Minibinder mutants against a Pseudomonas response regulator

Target sequence: MKKLADTVLILDDEPIFLDWLQDFVESRGFKTKFVTSLPQGHAEISQTQYAALLVDLNVPSSADIDERIKTRDPLYKEFRGLFLASEARNKGYPAANVVIYSVHADERLIPICKRLGVDHIAKGRPHLLKAKLNSIFSKIKD

Starting binder and initial template: MTRRERRRLMIAIYRRALATGDFREALIYARRPVPPSDEESLRRKLRIYLAELEEIEADLAAQ

Backbone model:
């Protein structure tokens, strides 16, 4: 398995709204890689271990992944990005390095994110994401 | 077009969509169709993205 300790993988199907995030990550000496679908993100974490993973919840899926989601908590069908967060945790990503970044603030997400050990940060308040990423980056550089 | 110019354009498009109720320009720009039965979810999403982009642009203007 390839390791890219300097690169943040970002799953979001609307990356044009996140070009500020690319600038921010680069200003901290890290790189970004964007993927725009769940199959692309799943392929990436199957081949490469990234420094951190940022996951949007509403992203395009595939028939194969949808079939795997059917056996899980029904909330995975509504918030498909949870699949990638769960798979990353299963592949040994530290809990602190998997972050859900989404427009959704549904309280039903709280117990699932707690079970996965991952933070859920709402879009619309970019300072919160910046603070989380700075924390992640400082620990990697340590 | 610079990233800052693009963000300003997105802000203008989204403000106009929320003010007029016509989301076709916003959805073409984001490359997504408008689901008529889900307008309130779309408005909530646009308000969130607008707030995010406005904060980023305000931070850059303060530098």
């Amino acid at each position: 398995m390839k390791k890219l300790a300097d690169t943040v993988l970002i799953l979001d199907d609307e990356p044009i709204f996140l070009d500020w995030l690319q600038d921010f990550v680069e200003s901290r000496g890290f790189k970004t890689k964007f993927v725009t679908s769940l199959p692309q993100g799943h392929a990436e974490i199957s081949q490469t271990q990234y420094a951190a993973l940022l996951v949007d919840l509403n992203v395009p899926s595939s028939a194969d992944i949808d079939e795997r989601i059917k056996t899980r908590d029904p909330l995975y069908k509504e918030f498909r990005g949870l699949f990638l967060a769960s798979e990353a945790r299963n592949k040994g990503y530290p809990a602190a390095n998997v972050v859900i970044y989404s427009v959704h603030a549904d309280e039903r997400l709280i117990p699932i994110c707690k079970r996965l050990g991952v933070d859920h940060i709402a879009k619309g308040r970019p300072h919160l994401l910046k603070a989380k990423l700075n924390s992640i980056f400082s620990k990697i550089k340590d | 077009m610079t990233r800052r110019e693009r963000r300003r354009l997105m802000i203008a498009i989204y403000r106009r969509a929320l003010a007029t109720g016509d989301f076709r320009e916003a959805l073409i720009y984001a490359r997504r169709p408008v689901p008529p039965s889900d307008e309130e979810s779309l408005r909530r999403k646009l308000r969130i993205y607008l707030a995010e982009l406005e904060e980023i642009e305000a931070d850059l203007a303060a530098q």

All structures and binding effects described here are inferred by computation, and none has been measured.

The first mutant carries p.Arg3Lys and p.Arg7Leu, and its predicted affinity is far lower. In the template, these arginines of binder helix 1 face an acidic target helix: Arg3 forms a salt bridge with Asp23 and a hydrogen bond with Gln22, while Arg7 pairs with Asp19. The mutant cannot be placed reliably. Lysine keeps the charge but has fewer hydrogen-bond donors, and leucine is uncharged, so either could be responsible.

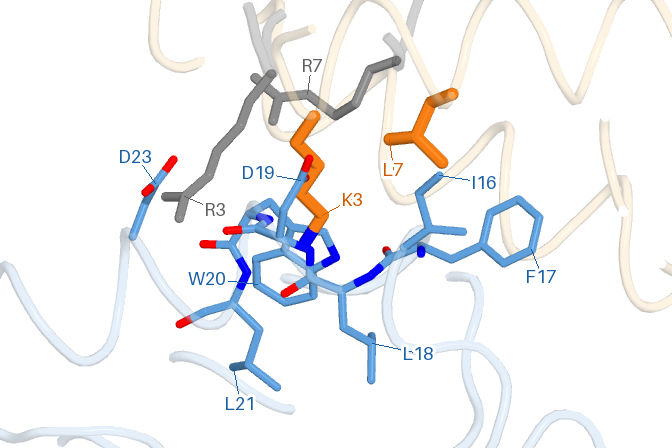
p.Arg3Lys and p.Arg7Leu laid onto the template's pose near target Asp19 and Asp23, with old side chains gray, new ones orange and target residues blue. Here and below, any dashes link polar atoms that lie close in one sampled model; the discussion ignores those that don't recur across predictions.

Pairing p.Arg32Tyr with p.Asp59Glu is predicted to be neutral, and the template stays. In the binder's loop, Tyr32 only grazes target Asp13 and Glu14, with which arginine formed salt bridges. In binder helix 3, Glu59 preserves the ion pair with target Lys130. The loop's lost salt bridges seem dispensable, unless the mutations offset each other.

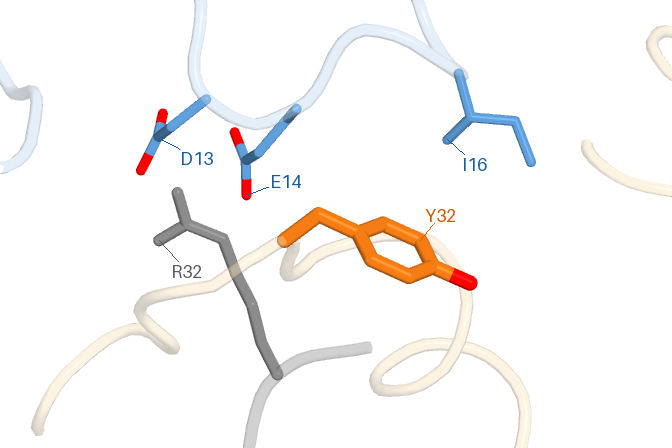
p.Arg32Tyr near target Asp13, Glu14 and Ile16, with the old binder laid onto the new pose.

The mutant with p.Arg6Ile and p.Glu55Gly underperforms in silico. Ile6, in binder helix 1, still rests against target Ile16 but gives up the salt bridge to Asp19. In helix 3, Gly55 loses the glutamate's packing against target Pro126 and His127 and its hydrogen bond to the histidine. Glycine also tends to destabilize helices, although the pair does not separate these costs.

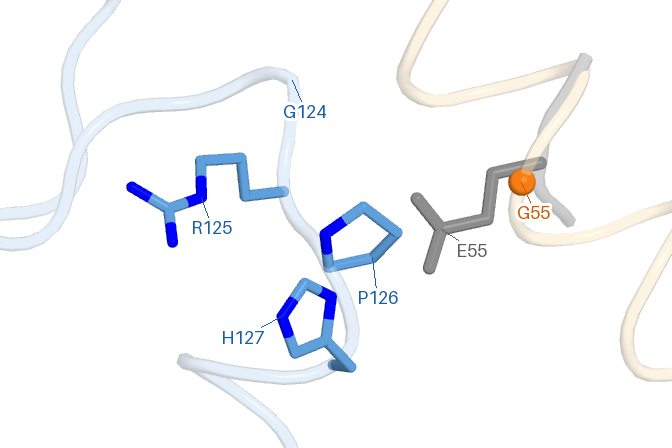
p.Glu55Gly beside target Pro126 and His127.

With p.Glu52Tyr and p.Glu55Asp, predicted affinity is much lower. The template's Glu52, in helix 3, hydrogen-bonds to target Trp20, Tyr101 and the Gly124 backbone, and lies against Pro126. No dependable pose emerges for the mutant. A bulky ring may not fit this polar site, and the shorter Asp55 may fall short of target His127.

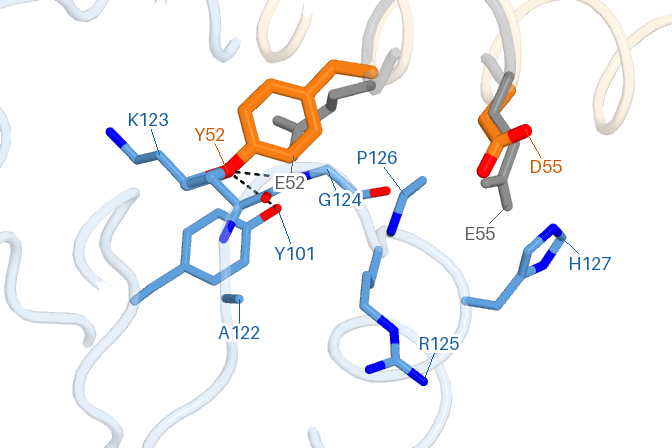
p.Glu52Tyr and p.Glu55Asp near target Tyr101, Gly124, Pro126 and His127.

Combining p.Arg6Lys and p.Asp59Ser is predicted to impair binding. Lys6 makes no lasting contact, whereas arginine reached target Ile16 and Asp19, so keeping the charge does not ensure keeping the interactions. Neutral Ser59 merely brushes target Lys130, the aspartate's former salt-bridge partner.

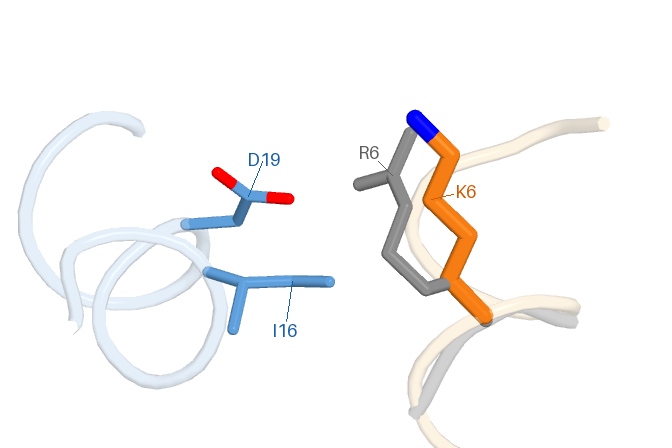
p.Arg6Lys near target Ile16 and Asp19.

The mutations p.Arg6Glu and p.Glu52Arg are predicted to be strongly deleterious together. Both reverse a charge, and the binder's placement becomes uncertain. Glu6 would bring an acid near target Asp19, while Arg52 would put a long hydrogen-bond donor where a carboxylate suited target Trp20 and Tyr101.

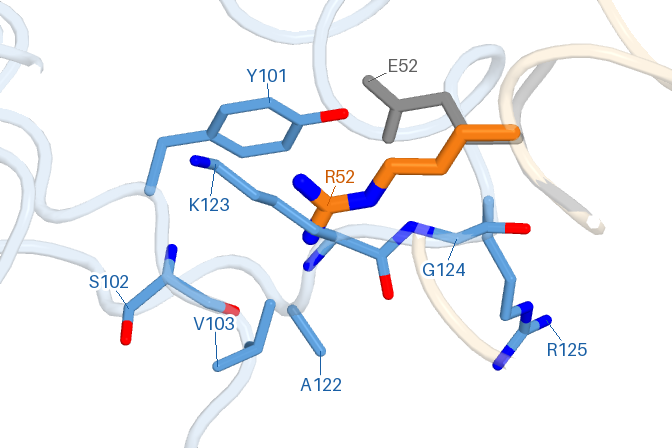
p.Glu52Arg laid onto the template's pose near target Tyr101, Lys123 and Gly124.

Predicted affinity is lower for p.Tyr14Phe with p.Glu52Val. Phe14, in binder helix 1, meets target Phe17 as the tyrosine did. Val52 still touches target Trp20, Gly124 and Pro126, but its side chain cannot hydrogen-bond, and the contact with Tyr101 disappears. Binder Arg3 also loses its bond to target Gln22. Nonpolar contact alone appears to be a poor substitute for Glu52.

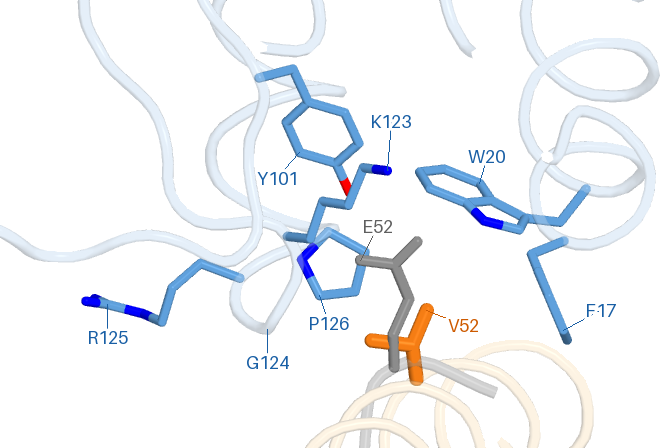
p.Glu52Val among target Trp20, Tyr101, Gly124 and Pro126.

A mutant bearing p.Tyr49Arg and p.Ile56Val, both in helix 3, underperforms badly in silico. Tyr49 hydrogen-bonded to target Glu14 and Lys123 and leaned against Phe17, Val103 and Lys123. Arg49 forms a salt bridge with Glu14 and keeps Phe17, but loses the rest. The smaller Val56 retains target Trp20 and Pro126. The contacts therefore point toward position 49, where a hydroxyl-bearing ring can serve both polar and nonpolar neighbors.

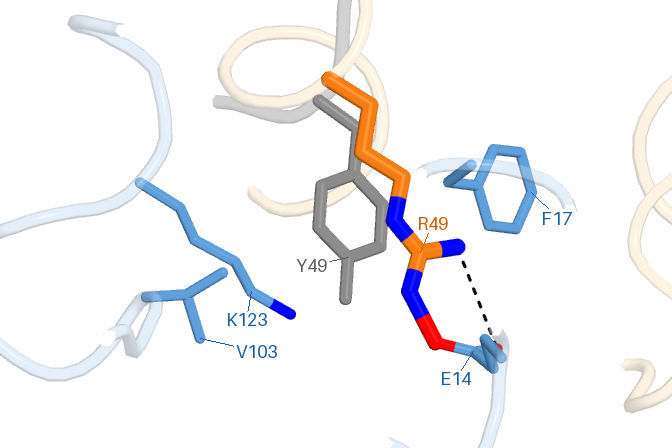
p.Tyr49Arg among target Glu14, Phe17, Val103 and Lys123.

Introducing p.Ala30Ile and p.Glu52Gly is predicted to impair binding severely. In the binder's loop, Ala30 scarcely reached target Glu14, whereas Ile30 settles against Phe17. Gly52 loses the glutamate's hydrogen bonds and only skims target Gly124 and Pro126, which probably outweighs any benefit from the new contact.

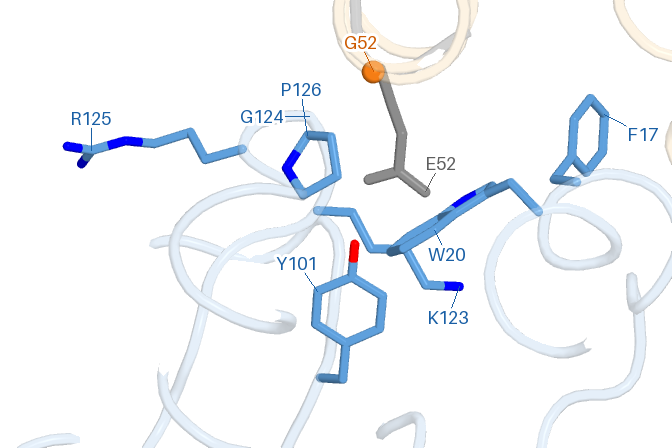
p.Glu52Gly near target Trp20, Tyr101, Gly124 and Pro126.

For p.Arg3Glu with p.Ile48Met, predicted affinity is far lower, and no binding mode can be assigned with confidence. Glu3 would face likely repulsion from target Asp19 and Asp23. In helix 3, flexible methionine replaces a branched side chain that sat against target Val103 and Lys123, and its share of the loss is unknown.

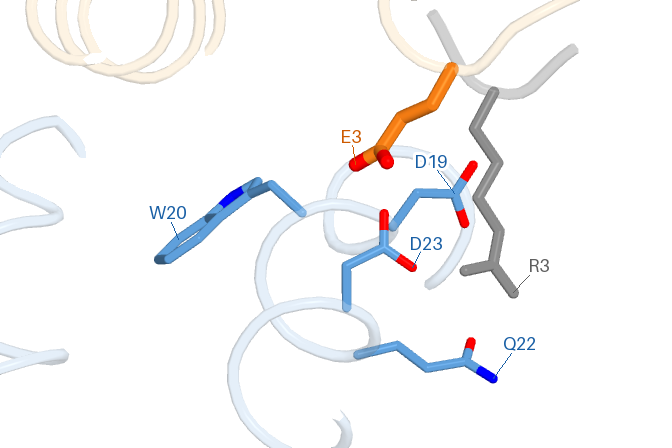
p.Arg3Glu facing target Asp19, Gln22 and Asp23.

The combination of p.Arg3Tyr and p.Glu55Asp is predicted to be highly deleterious. The pose is again unresolved. Tyr3 cannot reproduce the salt bridge to target Asp23, and Asp55 has less reach toward His127. Every replacement of Arg3 has accompanied a large predicted loss, though always alongside another mutation.

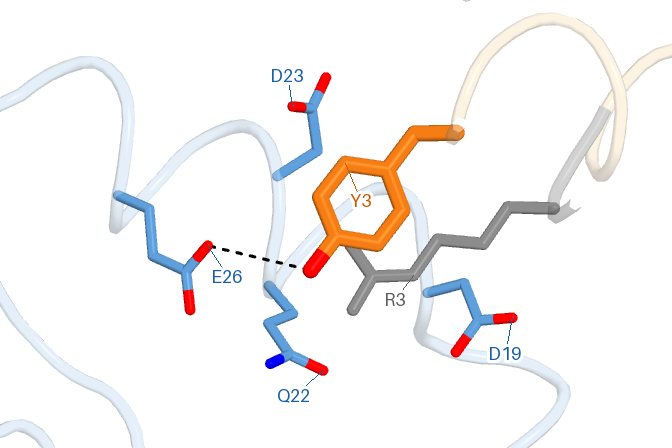
p.Arg3Tyr near target Asp19, Gln22, Asp23 and Glu26.

Together, p.Glu55Gln and p.Asp59Tyr underperform in silico. Gln55 stays against target Pro126 but trades the hydrogen bond to His127 for one to the Gly124 backbone. Tyr59 has little contact with target Lys130 and forms no salt bridge. Removing both negative charges plausibly suits this basic region less well.

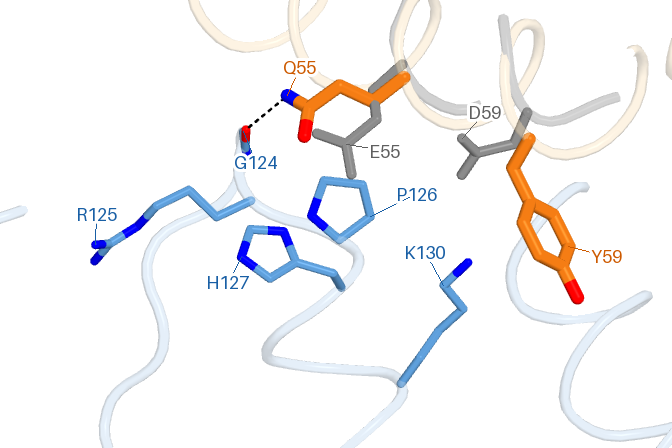
p.Glu55Gln and p.Asp59Tyr near target Gly124, Pro126, His127 and Lys130.

Predicted affinity is much lower with p.Arg6Tyr and p.Glu52Ser. Tyr6 keeps target Ile16 without the salt bridge to Asp19. Ser52 still reaches the target's Gly124 backbone and Pro126, but seems too short for Trp20 and Tyr101. The disturbance spreads, as binder Met10 loses target Phe17 and binder Tyr49 loses target Val103.

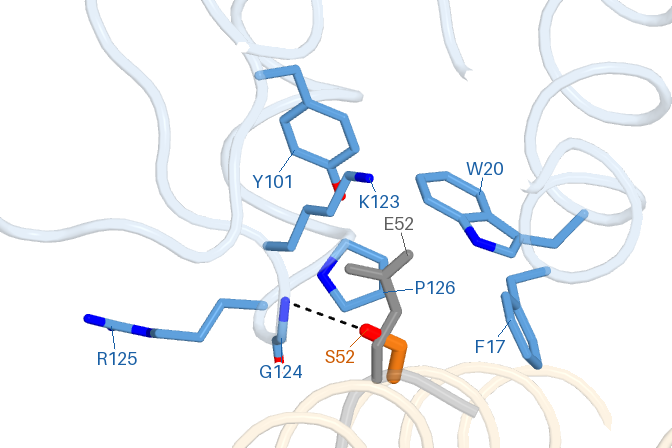
p.Glu52Ser near target Trp20, Tyr101, Gly124 and Pro126.

The mutant with p.Ala30Ile and p.Arg32Tyr outperforms the template in silico. Ile30 adds a hydrophobic contact with target Phe17 that alanine lacked. Tyr32 gives up the salt bridges to target Asp13 and Glu14, while the backbone of binder Arg31 gains a hydrogen bond to Glu14. Since Tyr32 brought no predicted gain alongside Glu59, Ile30 may be helping, but neither is tested alone. Both mutations enter the template.

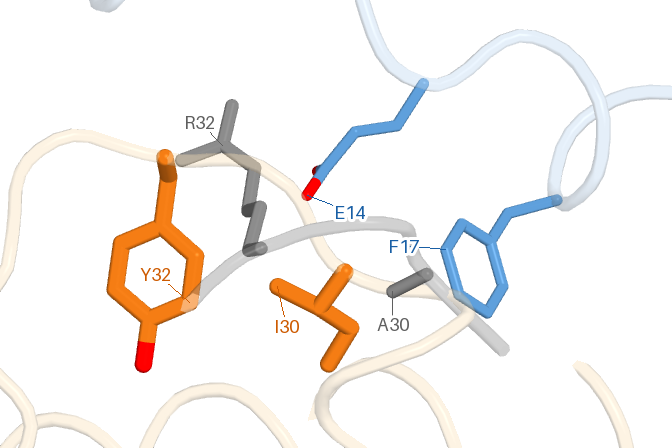
p.Ala30Ile and p.Arg32Tyr near target Glu14 and Phe17, with the old binder laid onto the new pose.

On this new template, p.Met10Arg with p.Glu52Asp is predicted to impair binding greatly. The mutant has no trustworthy pose. Arg10 puts a charge in helix 1 where methionine lay against the nonpolar ring of target Phe17, and Asp52 shortens the side chain that reached Trp20 and Tyr101. Either could unsettle the interface.

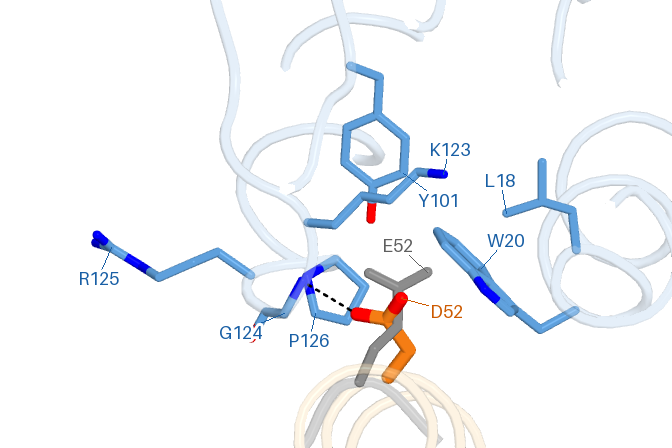
p.Glu52Asp near target Trp20, Tyr101, Gly124 and Pro126.

With p.Arg6Ile and p.Tyr14Phe, predicted affinity is higher. Ile6 keeps target Ile16 while dropping the salt bridge to Asp19, and Phe14 keeps Phe17. No new contact explains the gain, although more hydrophobic side chains may suit these nonpolar partners. Their earlier predicted losses may thus have come from the accompanying Gly55 and Val52, though the template has since changed. Both mutations are carried forward.

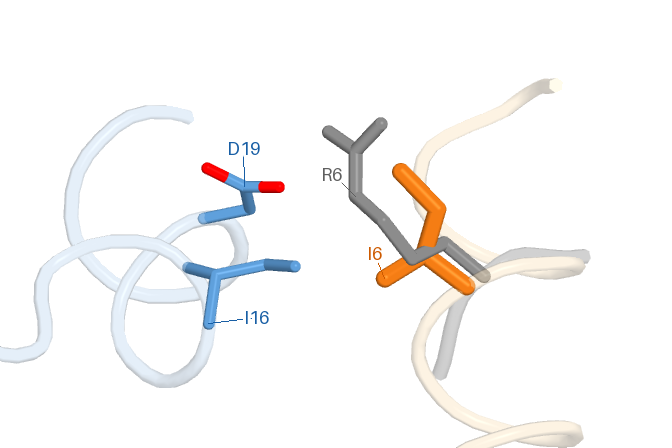
p.Arg6Ile near target Ile16 and Asp19.

Adding p.Pro33Ala and p.Glu52Asp to the updated template is predicted to be strongly deleterious. In the loop, Ala33 loses the proline's faint contact with target Asn58 and His104, and binder Arg31 loses a salt bridge to target Asp13. Asp52 hydrogen-bonds to target Tyr101 and the backbones of Gly124 and Arg125, but no longer meets Trp20 or Pro126. Binder Ala51 now touches Gly124, evidently without making up the difference.

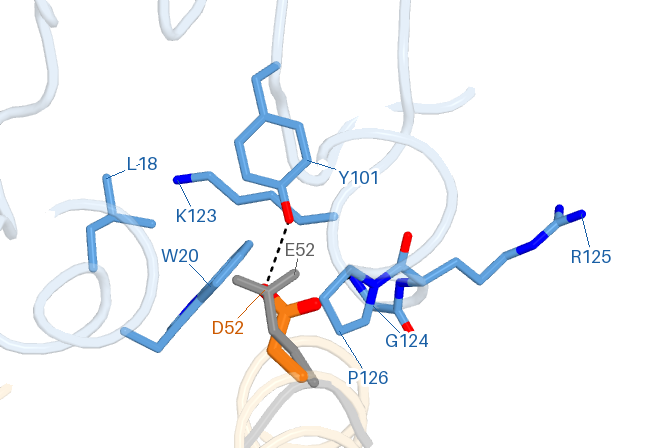
p.Glu52Asp among target Trp20, Tyr101, Gly124, Arg125 and Pro126.

The pair p.Glu52Asp and p.Asp59Glu underperforms the template by a wide margin in silico. Glu59 maintains the salt bridge to target Lys130, as it did in the earlier neutral mutant. Asp52 again bonds to target Tyr101, Gly124 and Arg125 while losing Trp20 and Pro126, and binder Ala51 again meets Gly124. This suggests that position 52 needs the length of glutamate as well as its carboxylate.

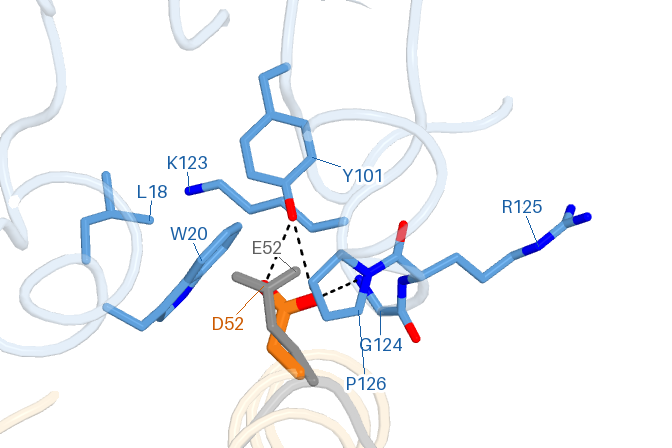
p.Glu52Asp beside target Trp20, Tyr101, Gly124 and Arg125.

The best design overall carries p.Arg6Ile, p.Tyr14Phe, p.Ala30Ile and p.Arg32Tyr. Its predicted affinity is far higher than that of the starting binder, and its interface is modelled with confidence.

Final binder sequence: MTRREIRRLMIAIFRRALATGDFREALIYIRYPVPPSDEESLRRKLRIYLAELEEIEADLAAQ

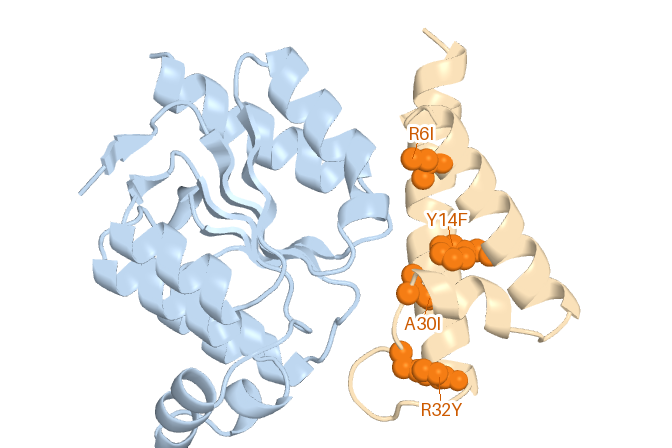
The final complex, with the target pale blue, the binder pale orange and side chains that differ from the start shown as orange spheres.

Against this target, the predictions most consistently favor glutamate at binder position 52, spanning target Trp20, Tyr101, Gly124 and Pro126. Mutants with a shorter, nonpolar, aromatic or positive residue there all underperform in silico. Along the same helix, the favored arrangement has Tyr49 linking target Glu14, Phe17, Val103 and Lys123, Glu55 reaching His127, and either acidic residue at position 59 facing Lys130. Binder Ile48 and Ile56 supply nonpolar contact, and Lys45 pairs with target Glu14.

The predictions also favor a hydrophobic surface, with binder Met10, Phe14 and Ile30 around target Phe17 and binder Ile6 against target Ile16. Arginine is preferred at position 3, facing target Gln22 and Asp23, whereas the salt bridges of Arg6 and Arg32 appear expendable. The final loop still engages the target, with Arg31 reaching Asp13 and backbone hydrogen bonds running to Glu14, Asn58 and His104.

The changes to avoid, on these predictions, are replacing Glu52, placing acids opposite target Asp19 and Asp23, removing the acids facing His127 and Lys130, and putting arginine at binder positions 10 or 49 beside Phe17. Because every mutant carries paired mutations, each of these preferences remains an inference.